# A nanobody against an actinomycete ABM domain

The starting nanobody lays its CDR1 loop across strands and helices of its target, an ABM domain-containing protein from Actinomycetes. CDR2, CDR3 and the framework add flanking contacts.

Target: MPVMEVTRLRVASDKAAALGEARPAMLAAFSERPGFVRADLVRLSENEWLDLIVWESSADFAESRRRGADSPAVATFFAAIDAVIAGEEGQLWEA

Starting design: QVQLQESGGGLVQPGGSLRLSCAASGTLFYYSATGWYRQAPGKERELVASIASDGNIKYAESVEGRFTISRDNVKNTLYLQMNSLKPEDTAMYYCRDEGTDSWGQGTQVTVSS

A model of the two together, with the target as the first chain:
Amino acid sequence: MPVMEVTRLRVASDKAAALGEARPAMLAAFSERPGFVRADLVRLSENEWLDLIVWESSADFAESRRRGADSPAVATFFAAIDAVIAGEEGQLWEA
Amino acid sequence: QVQLQESGGGLVQPGGSLRLSCAASGTLFYYSATGWYRQAPGKERELVASIASDGNIKYAESVEGRFTISRDNVKNTLYLQMNSLKPEDTAMYYCRDEGTDSWGQGTQVTVSS
Repeated sequence: MPVMEVTRLRVASDKAAALGEARPAMLAAFSERPGFVRADLVRLSENEWLDLIVWESSADFAESRRRGADSPAVATFFAAIDAVIAGEEGQLWEA
Repeated sequence: QVQLQESGGGLVQPGGSLRLSCAASGTLFYYSATGWYRQAPGKERELVASIASDGNIKYAESVEGRFTISRDNVKNTLYLQMNSLKPEDTAMYYCRDEGTDSWGQGTQVTVSS
């Protein structure tokens, strides 16, 4: 059952460019993780972002959490984030 | 919102060991800079150990080699393994999420014979 990682992020406005620039390499690294399907990075306001990542299963998402910032590409992306405001896992309900 | 709850403190003899835990809800630690702080009576709260958002770890000089910070990203829990405990390690220990500036209520560690 596919799941969606839903993460609300605080990112200082002066880090927005660094976040965006680090995203392609971070996604390349994530695409090598088991069960990665797709991701969308959404800017909600000047300092608030939403990261939406689809995994094939809850177990694949759990493995991704276990790996964390396991490469320079992922670490660089995470370093641009000031805070995780909220984080959730939901079952993907496609129309 | 973000809630942090420490556990694992207690009374131990010098040379003993304790493992502190900090369970988090309302946030995902694996994106966040997190750490352990301590405050002895009459002293300022001080950093003990931290994990940056990029995974970089730092220790206070007074605990390096004796304490180990770790994080279980699946359980969303921060740990502090404290070995070779000394009386000067006696303090209230606090878990902190740096990005939200959130603190737990603390867990007491007392080292005495």

Numbering runs sequentially along each chain, without an antibody scheme, and residues are the nanobody's unless marked as the target's. All structures and effects of changes are inferred by computation, not measured. Each design modifies the parent sequence, the best so far, and is carried forward only where stated.

## CDR1 and its surroundings

Thr27 hydrogen-bonds to the backbone of target Val84, and Leu28 rests on target Gly87. How would a T27L/L28V design compare in predicted affinity?

Prediction: Comparable. Leu27 reaches target Phe61, Arg65 and Glu88, while Val28 only grazes target Val84. Gains and losses may cancel.

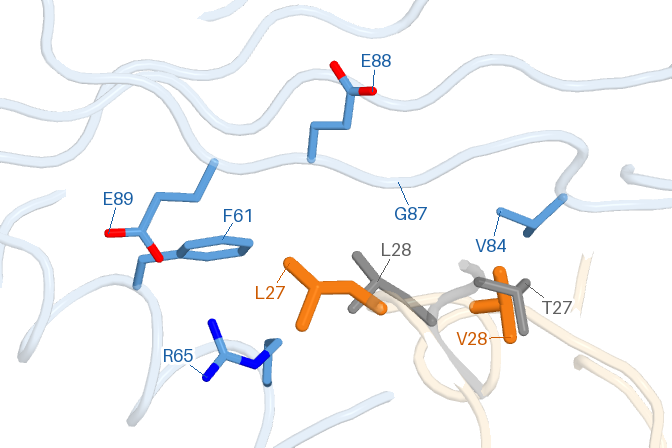
T27L/L28V near target Phe61 and Arg65, old binder overlaid on the new pose, with old side chains gray, new ones orange and target residues blue. In every panel, a dashed line is a polar contact in that particular model; some don't hold up in repeat predictions, and the text doesn't count them.

Gly26 skims target residues 85–87, and Leu28 meets target Gly87. In which direction does G26N/L28F push modelled binding?

Prediction: Upward, and this becomes the parent sequence. Asn26 forms a backbone-to-backbone hydrogen bond with target Gly87, and Phe28 nestles among target Phe61, Arg65, Gly87 and Glu88, though Tyr31 loses target Thr7. Either change could be responsible.

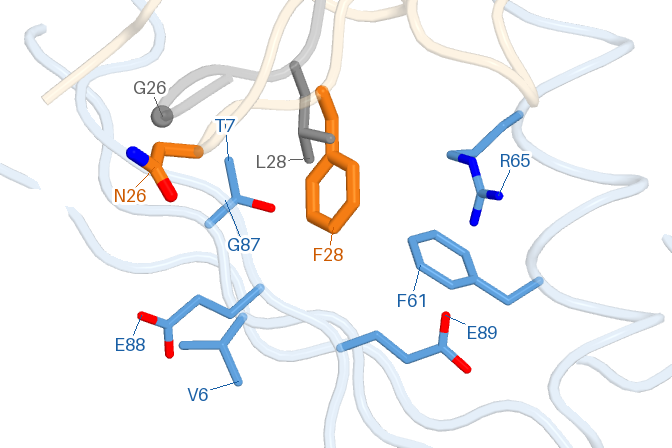
G26N/L28F near target Phe61, Arg65 and Gly87.

Tyr30 hydrogen-bonds to target Glu5 and lies against target Arg65, Gly68 and Phe78. Tyr31 hydrogen-bonds to target Asp51 and touches target Leu9, Phe78, Ile81 and Val84. Is predicted binding better after Y30K/Y31M?

Prediction: No, far worse. No reliable pose emerges. Flexible chains may substitute poorly for the rings, but the two changes cannot be separated.

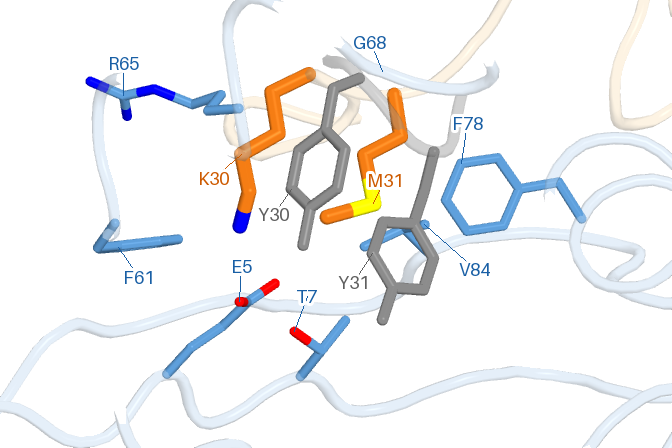
Y30K/Y31M near target Glu5 and Phe78.

Tyr31 occupies that largely hydrophobic patch, while Asn56 in CDR2 has no lasting target contact. Would Y31D/N56S leave predicted binding unaffected?

Prediction: No, it would rise, and both changes are kept. Asp31 touches only target Phe78, and Ser56 remains unengaged. The contacts do not explain the gain.

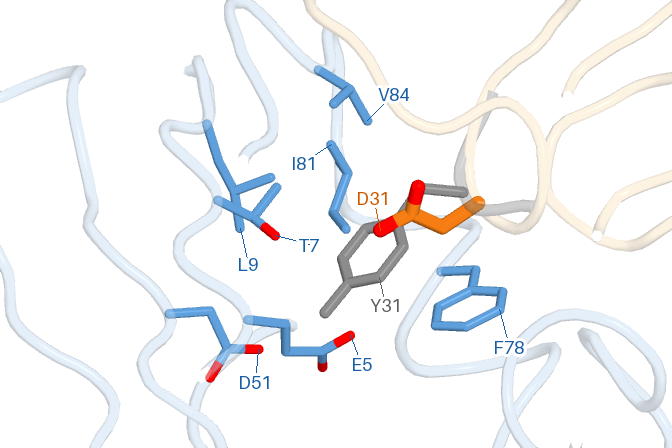
Y31D near target Leu9, Phe78 and Val84.

Phe28 sits among target Phe61, Arg65, Gly87 and Glu88. Imagine F28L alone: how would expected affinity compare?

Prediction: Much lower. The nanobody has no dependable placement. Leucine sufficed for a pose in the starting design, so this parent sequence seems to rely more on the ring's packing.

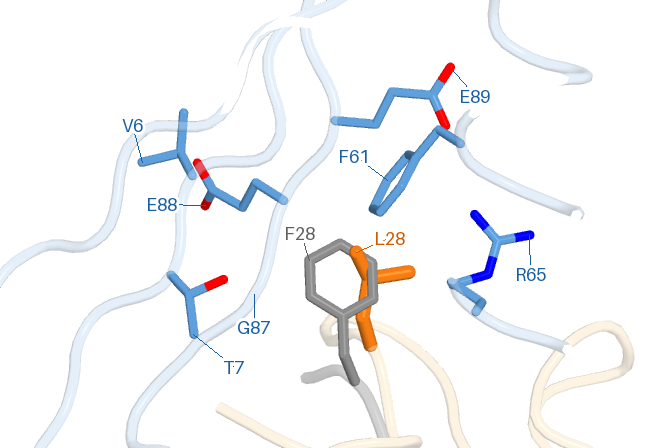
F28L near target Phe61, Arg65 and Glu88.

Thr27 brushes target Val84, Ala86 and Gly87, and Asp31 touches target Phe78. Which way does T27E/D31E move predicted binding?

Prediction: Sharply downward. Glu27 finds no stable partner. Glu31 contacts target Phe78 and Val84 but nears the like charge of target Glu5. This design alone cannot assign blame.

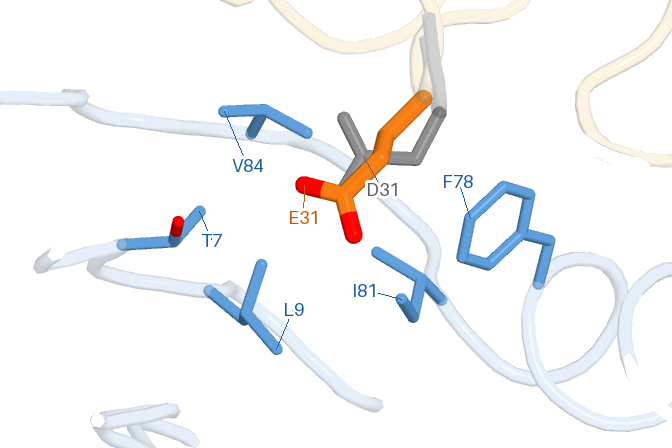
D31E near target Phe78 and Val84.

## Across the three CDR loops

Gly99 in CDR3 lightly touches target Arg10, Asp82 and Ala83. Does G99S improve modelled binding?

Prediction: No, it is much worse. The pose becomes uncertain. The loop may need glycine's small size or backbone freedom.

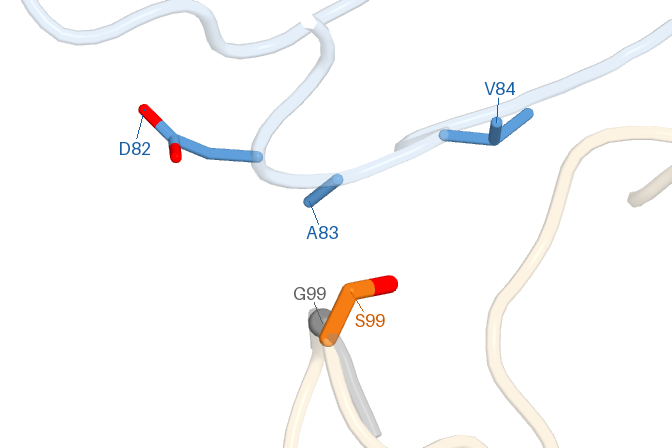
G99S near target Asp82, Ala83 and Val84.

Ser32 just reaches target Val84. Is it true that S32W would leave predicted binding unchanged?

Prediction: No, it would drop steeply. No trustworthy pose is found, perhaps because the bulky indole crowds CDR1.

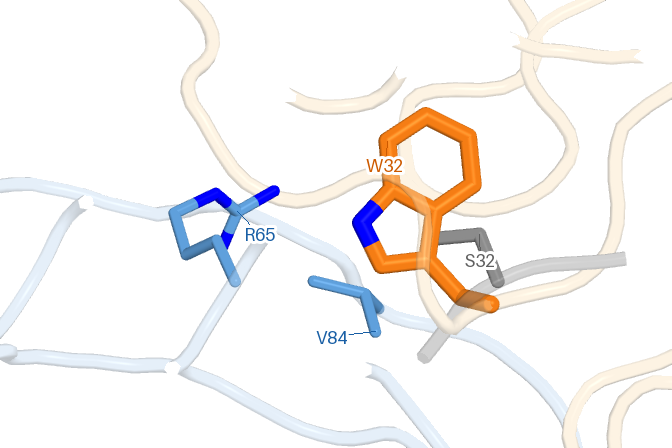
S32W near target Arg65 and Val84.

Phe28 fills its site by target Phe61 and Arg65, and Asp54 in CDR2 leans on target Ala75. How would an F28W/D54F design compare in computed affinity?

Prediction: Far lower. Its placement is unresolved. Either enlarged side chain might fit poorly.

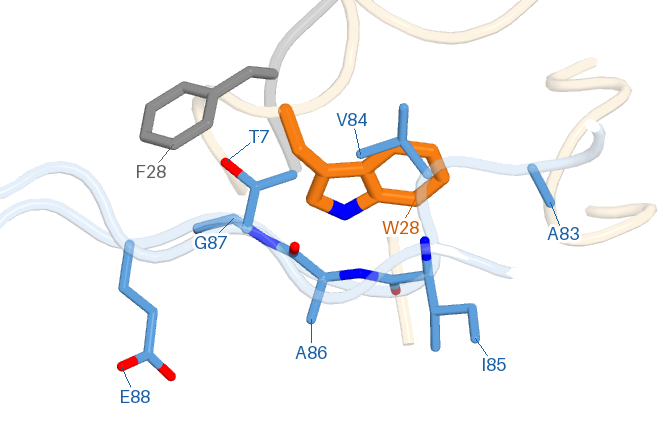
F28W overlaid on the earlier pose, near target Gly87 and Glu88.

Asp31 contacts only target Phe78. In which direction does D31E alone push predicted binding?

Prediction: Upward, giving a new parent sequence. Glu31 keeps target Phe78 and adds target Val84, so its extra reach apparently outweighs repulsion from target Glu5. This points to T27E as the liability in T27E/D31E.

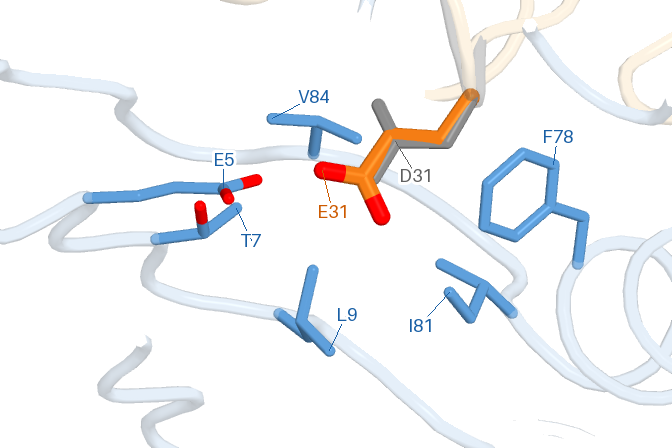
D31E near target Glu5, Phe78 and Val84.

Thr27 grazes target Val84 and Gly87, while Thr100 skims target Arg10 and target residues 83–85. Is expected binding better after T27N/T100E?

Prediction: No, far worse. There is no convincing pose. Either threonine may help shape its loop, since such light contacts hardly explain the loss.

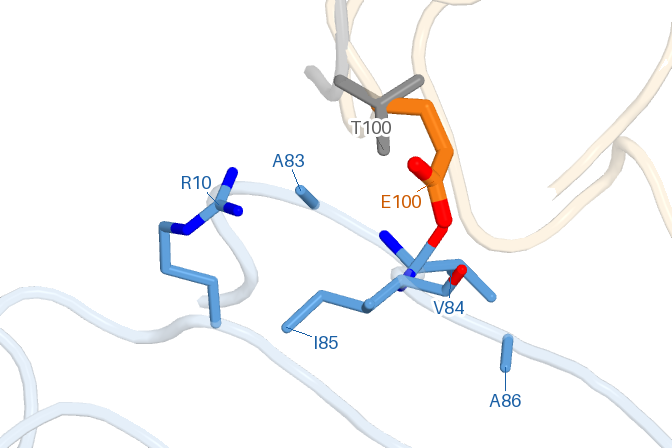
T100E overlaid on the earlier pose, near target Arg10 and Ile85.

The Gly99 backbone now hydrogen-bonds to target Arg10, which Thr100 also brushes. Would G99A/T100D leave modelled binding unaffected?

Prediction: No, it would drop. Ala99 keeps only glancing contacts, and Asp100 forms no lasting pair with target Arg10 despite their opposite charges. The lost hydrogen bond may contribute, though neither change is isolated.

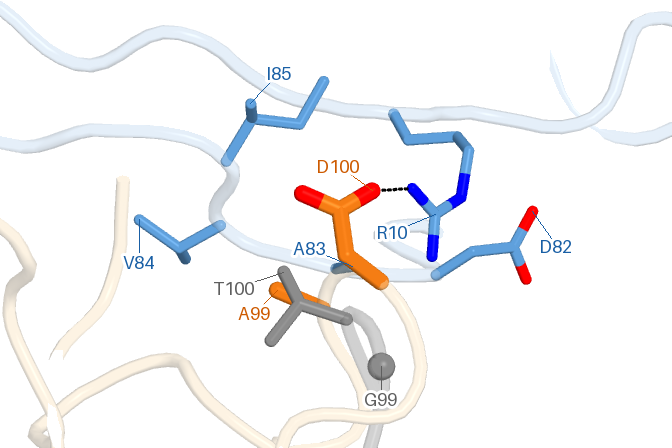
G99A/T100D near target Arg10 and Ala83.

Glu31 lies against target Phe78 and Val84, close to target Glu5. Imagine restoring tyrosine with E31Y: how would predicted affinity compare?

Prediction: Much lower. Tyr31 touches target Thr7, Leu9, Phe78, Ile81 and Val84 and hydrogen-bonds to target Asp51. These richer contacts leave the loss unexplained, a warning against judging a side chain by how much it touches.

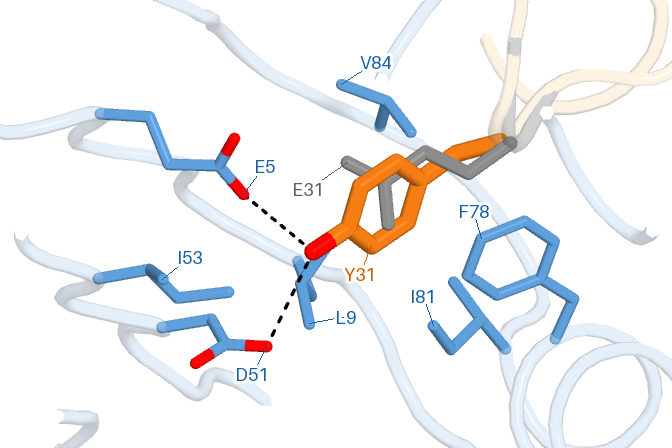
E31Y near target Leu9, Asp51 and Phe78.

Tyr30 hydrogen-bonds to target Glu5, and the Gly99 backbone to target Arg10. Where does Y30W/G99T send computed binding?

Prediction: Steeply downward. The complex cannot be modelled reliably. Tryptophan lacks tyrosine's hydroxyl, but given G99S, replacing the glycine could be enough.

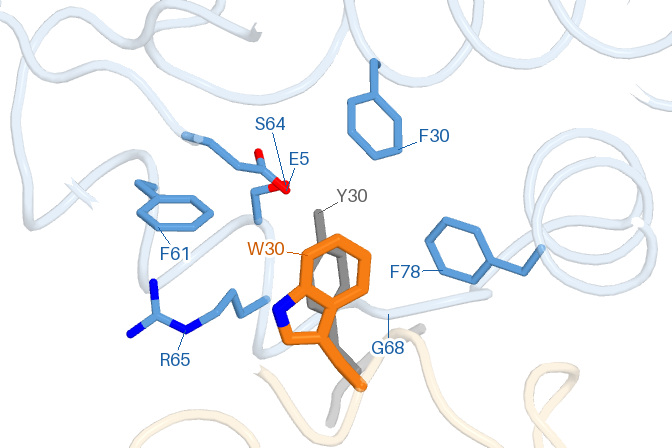
Y30W overlaid on the earlier pose, near target Glu5, Arg65 and Phe78.

## CDR1 beside target Gly87 and Arg65

Asn26 pairs its backbone with that of target Gly87. Is predicted binding better after N26G?

Prediction: No better, about the same, so Asn26 stays. Gly26 makes the same bond, while Thr27 gains one to the backbone of target Val84 and Phe28 adds target Thr7. The asparagine side chain looks dispensable, suggesting that L28F drove the gain from G26N/L28F.

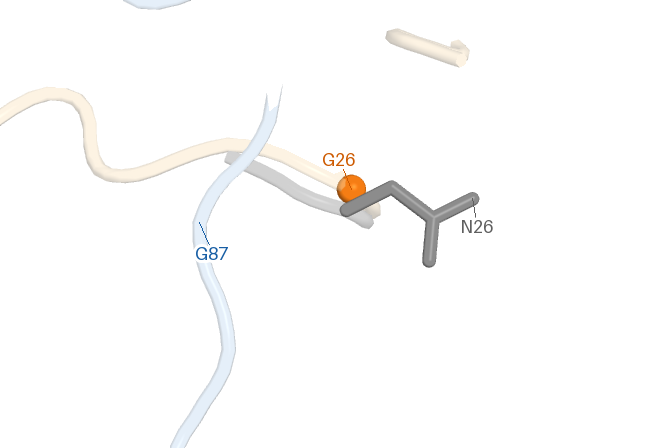
N26G beside target Gly87.

Asn26 again starts with its backbone bond to target Gly87. Is it true that N26R would leave expected binding unaffected?

Prediction: No, it would fall sharply. Arg26 holds no steady contact and the nanobody shifts. Tyr30 loses target Gly68, and the backbone of framework Asn73 loses its bond to target Arg65. A long, positive side chain may be incompatible with the close backbone pairing.

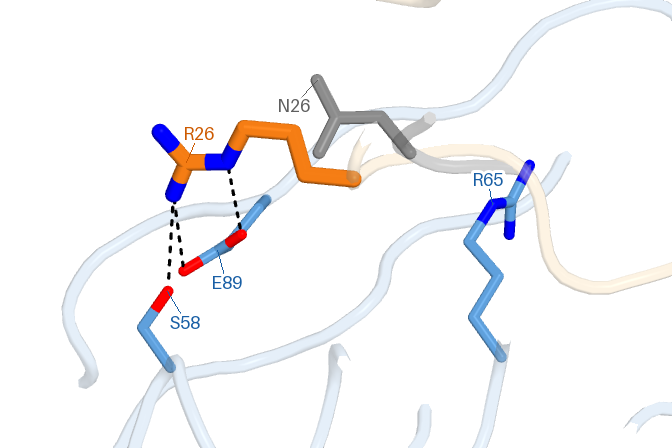
N26R near target Ser58, Arg65 and Glu89, old binder overlaid on the new pose.

Thr27 skims target Val84 and Gly87, and Tyr30 engages target Glu5, Arg65, Gly68 and Phe78. How would a T27I/Y30D design compare in modelled affinity?

Prediction: Far lower. No clear pose results. Aspartate removes the ring and could repel target Glu5, though Ile27 may also contribute.

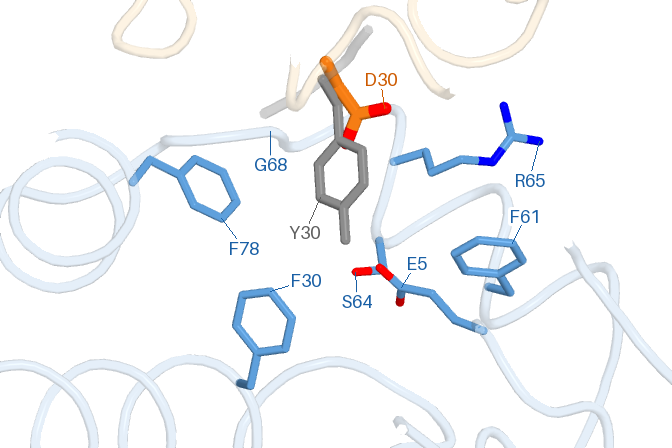
Y30D near target Glu5, Arg65 and Phe78.

From those same Thr27 and Tyr30 contacts, in which direction does T27A/Y30E push predicted binding?

Prediction: Strongly downward. Ala27 grazes target Arg65 and Gly87. Glu30 touches target Gly68 and forms a salt bridge with target Arg65, to which the nanobody's Asn76 also hydrogen-bonds. These gains may not repay the lost contacts with target Glu5 and Phe78, although T27A could share the blame.

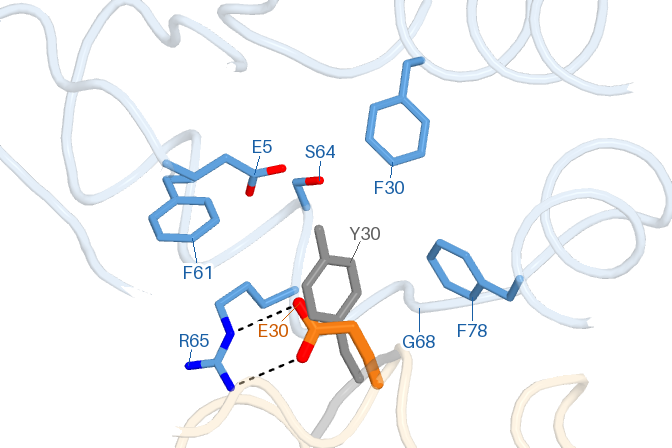
Y30E near target Glu5, Arg65 and Gly68.

## The whole interface

The best design carries G26N/L28F/Y31E/N56S. It has a confidently modelled interface and is predicted to bind far better than the starting design.

Final design: QVQLQESGGGLVQPGGSLRLSCAASNTFFYESATGWYRQAPGKERELVASIASDGSIKYAESVEGRFTISRDNVKNTLYLQMNSLKPEDTAMYYCRDEGTDSWGQGTQVTVSS

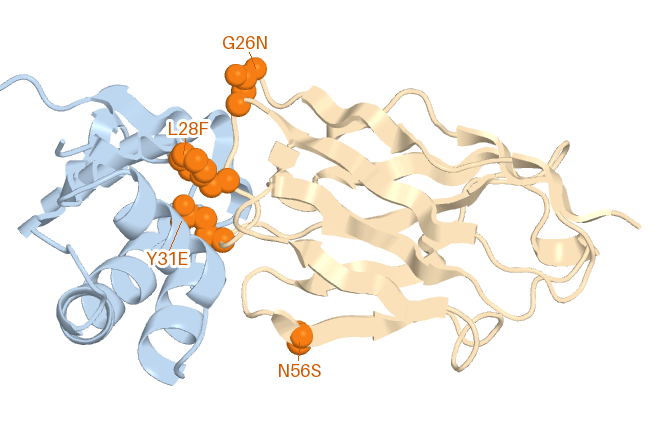
The final complex, target pale blue and nanobody pale orange, with side chains that differ from the start as orange spheres.

The predictions favor an interface carried by CDR1. They prefer phenylalanine at 28, against target Phe61 and Arg65, and glutamate over aspartate or tyrosine at 31, against target Phe78 and Val84. Tyr30 offers both a ring for packing and a hydroxyl for target Glu5. Every design replacing it fares far worse, although each carries a second change.

Around this core, position 26 bonds through its backbone and accepts asparagine or glycine, while position 99 favors glycine. Ser53, Asp54, Asn73 and Val74 add support along the target's helices, and Ser56 has no demonstrated role. The predictions advise against arginine at 26, glutamate at 27, tryptophan at 32 and even a small side chain at 99.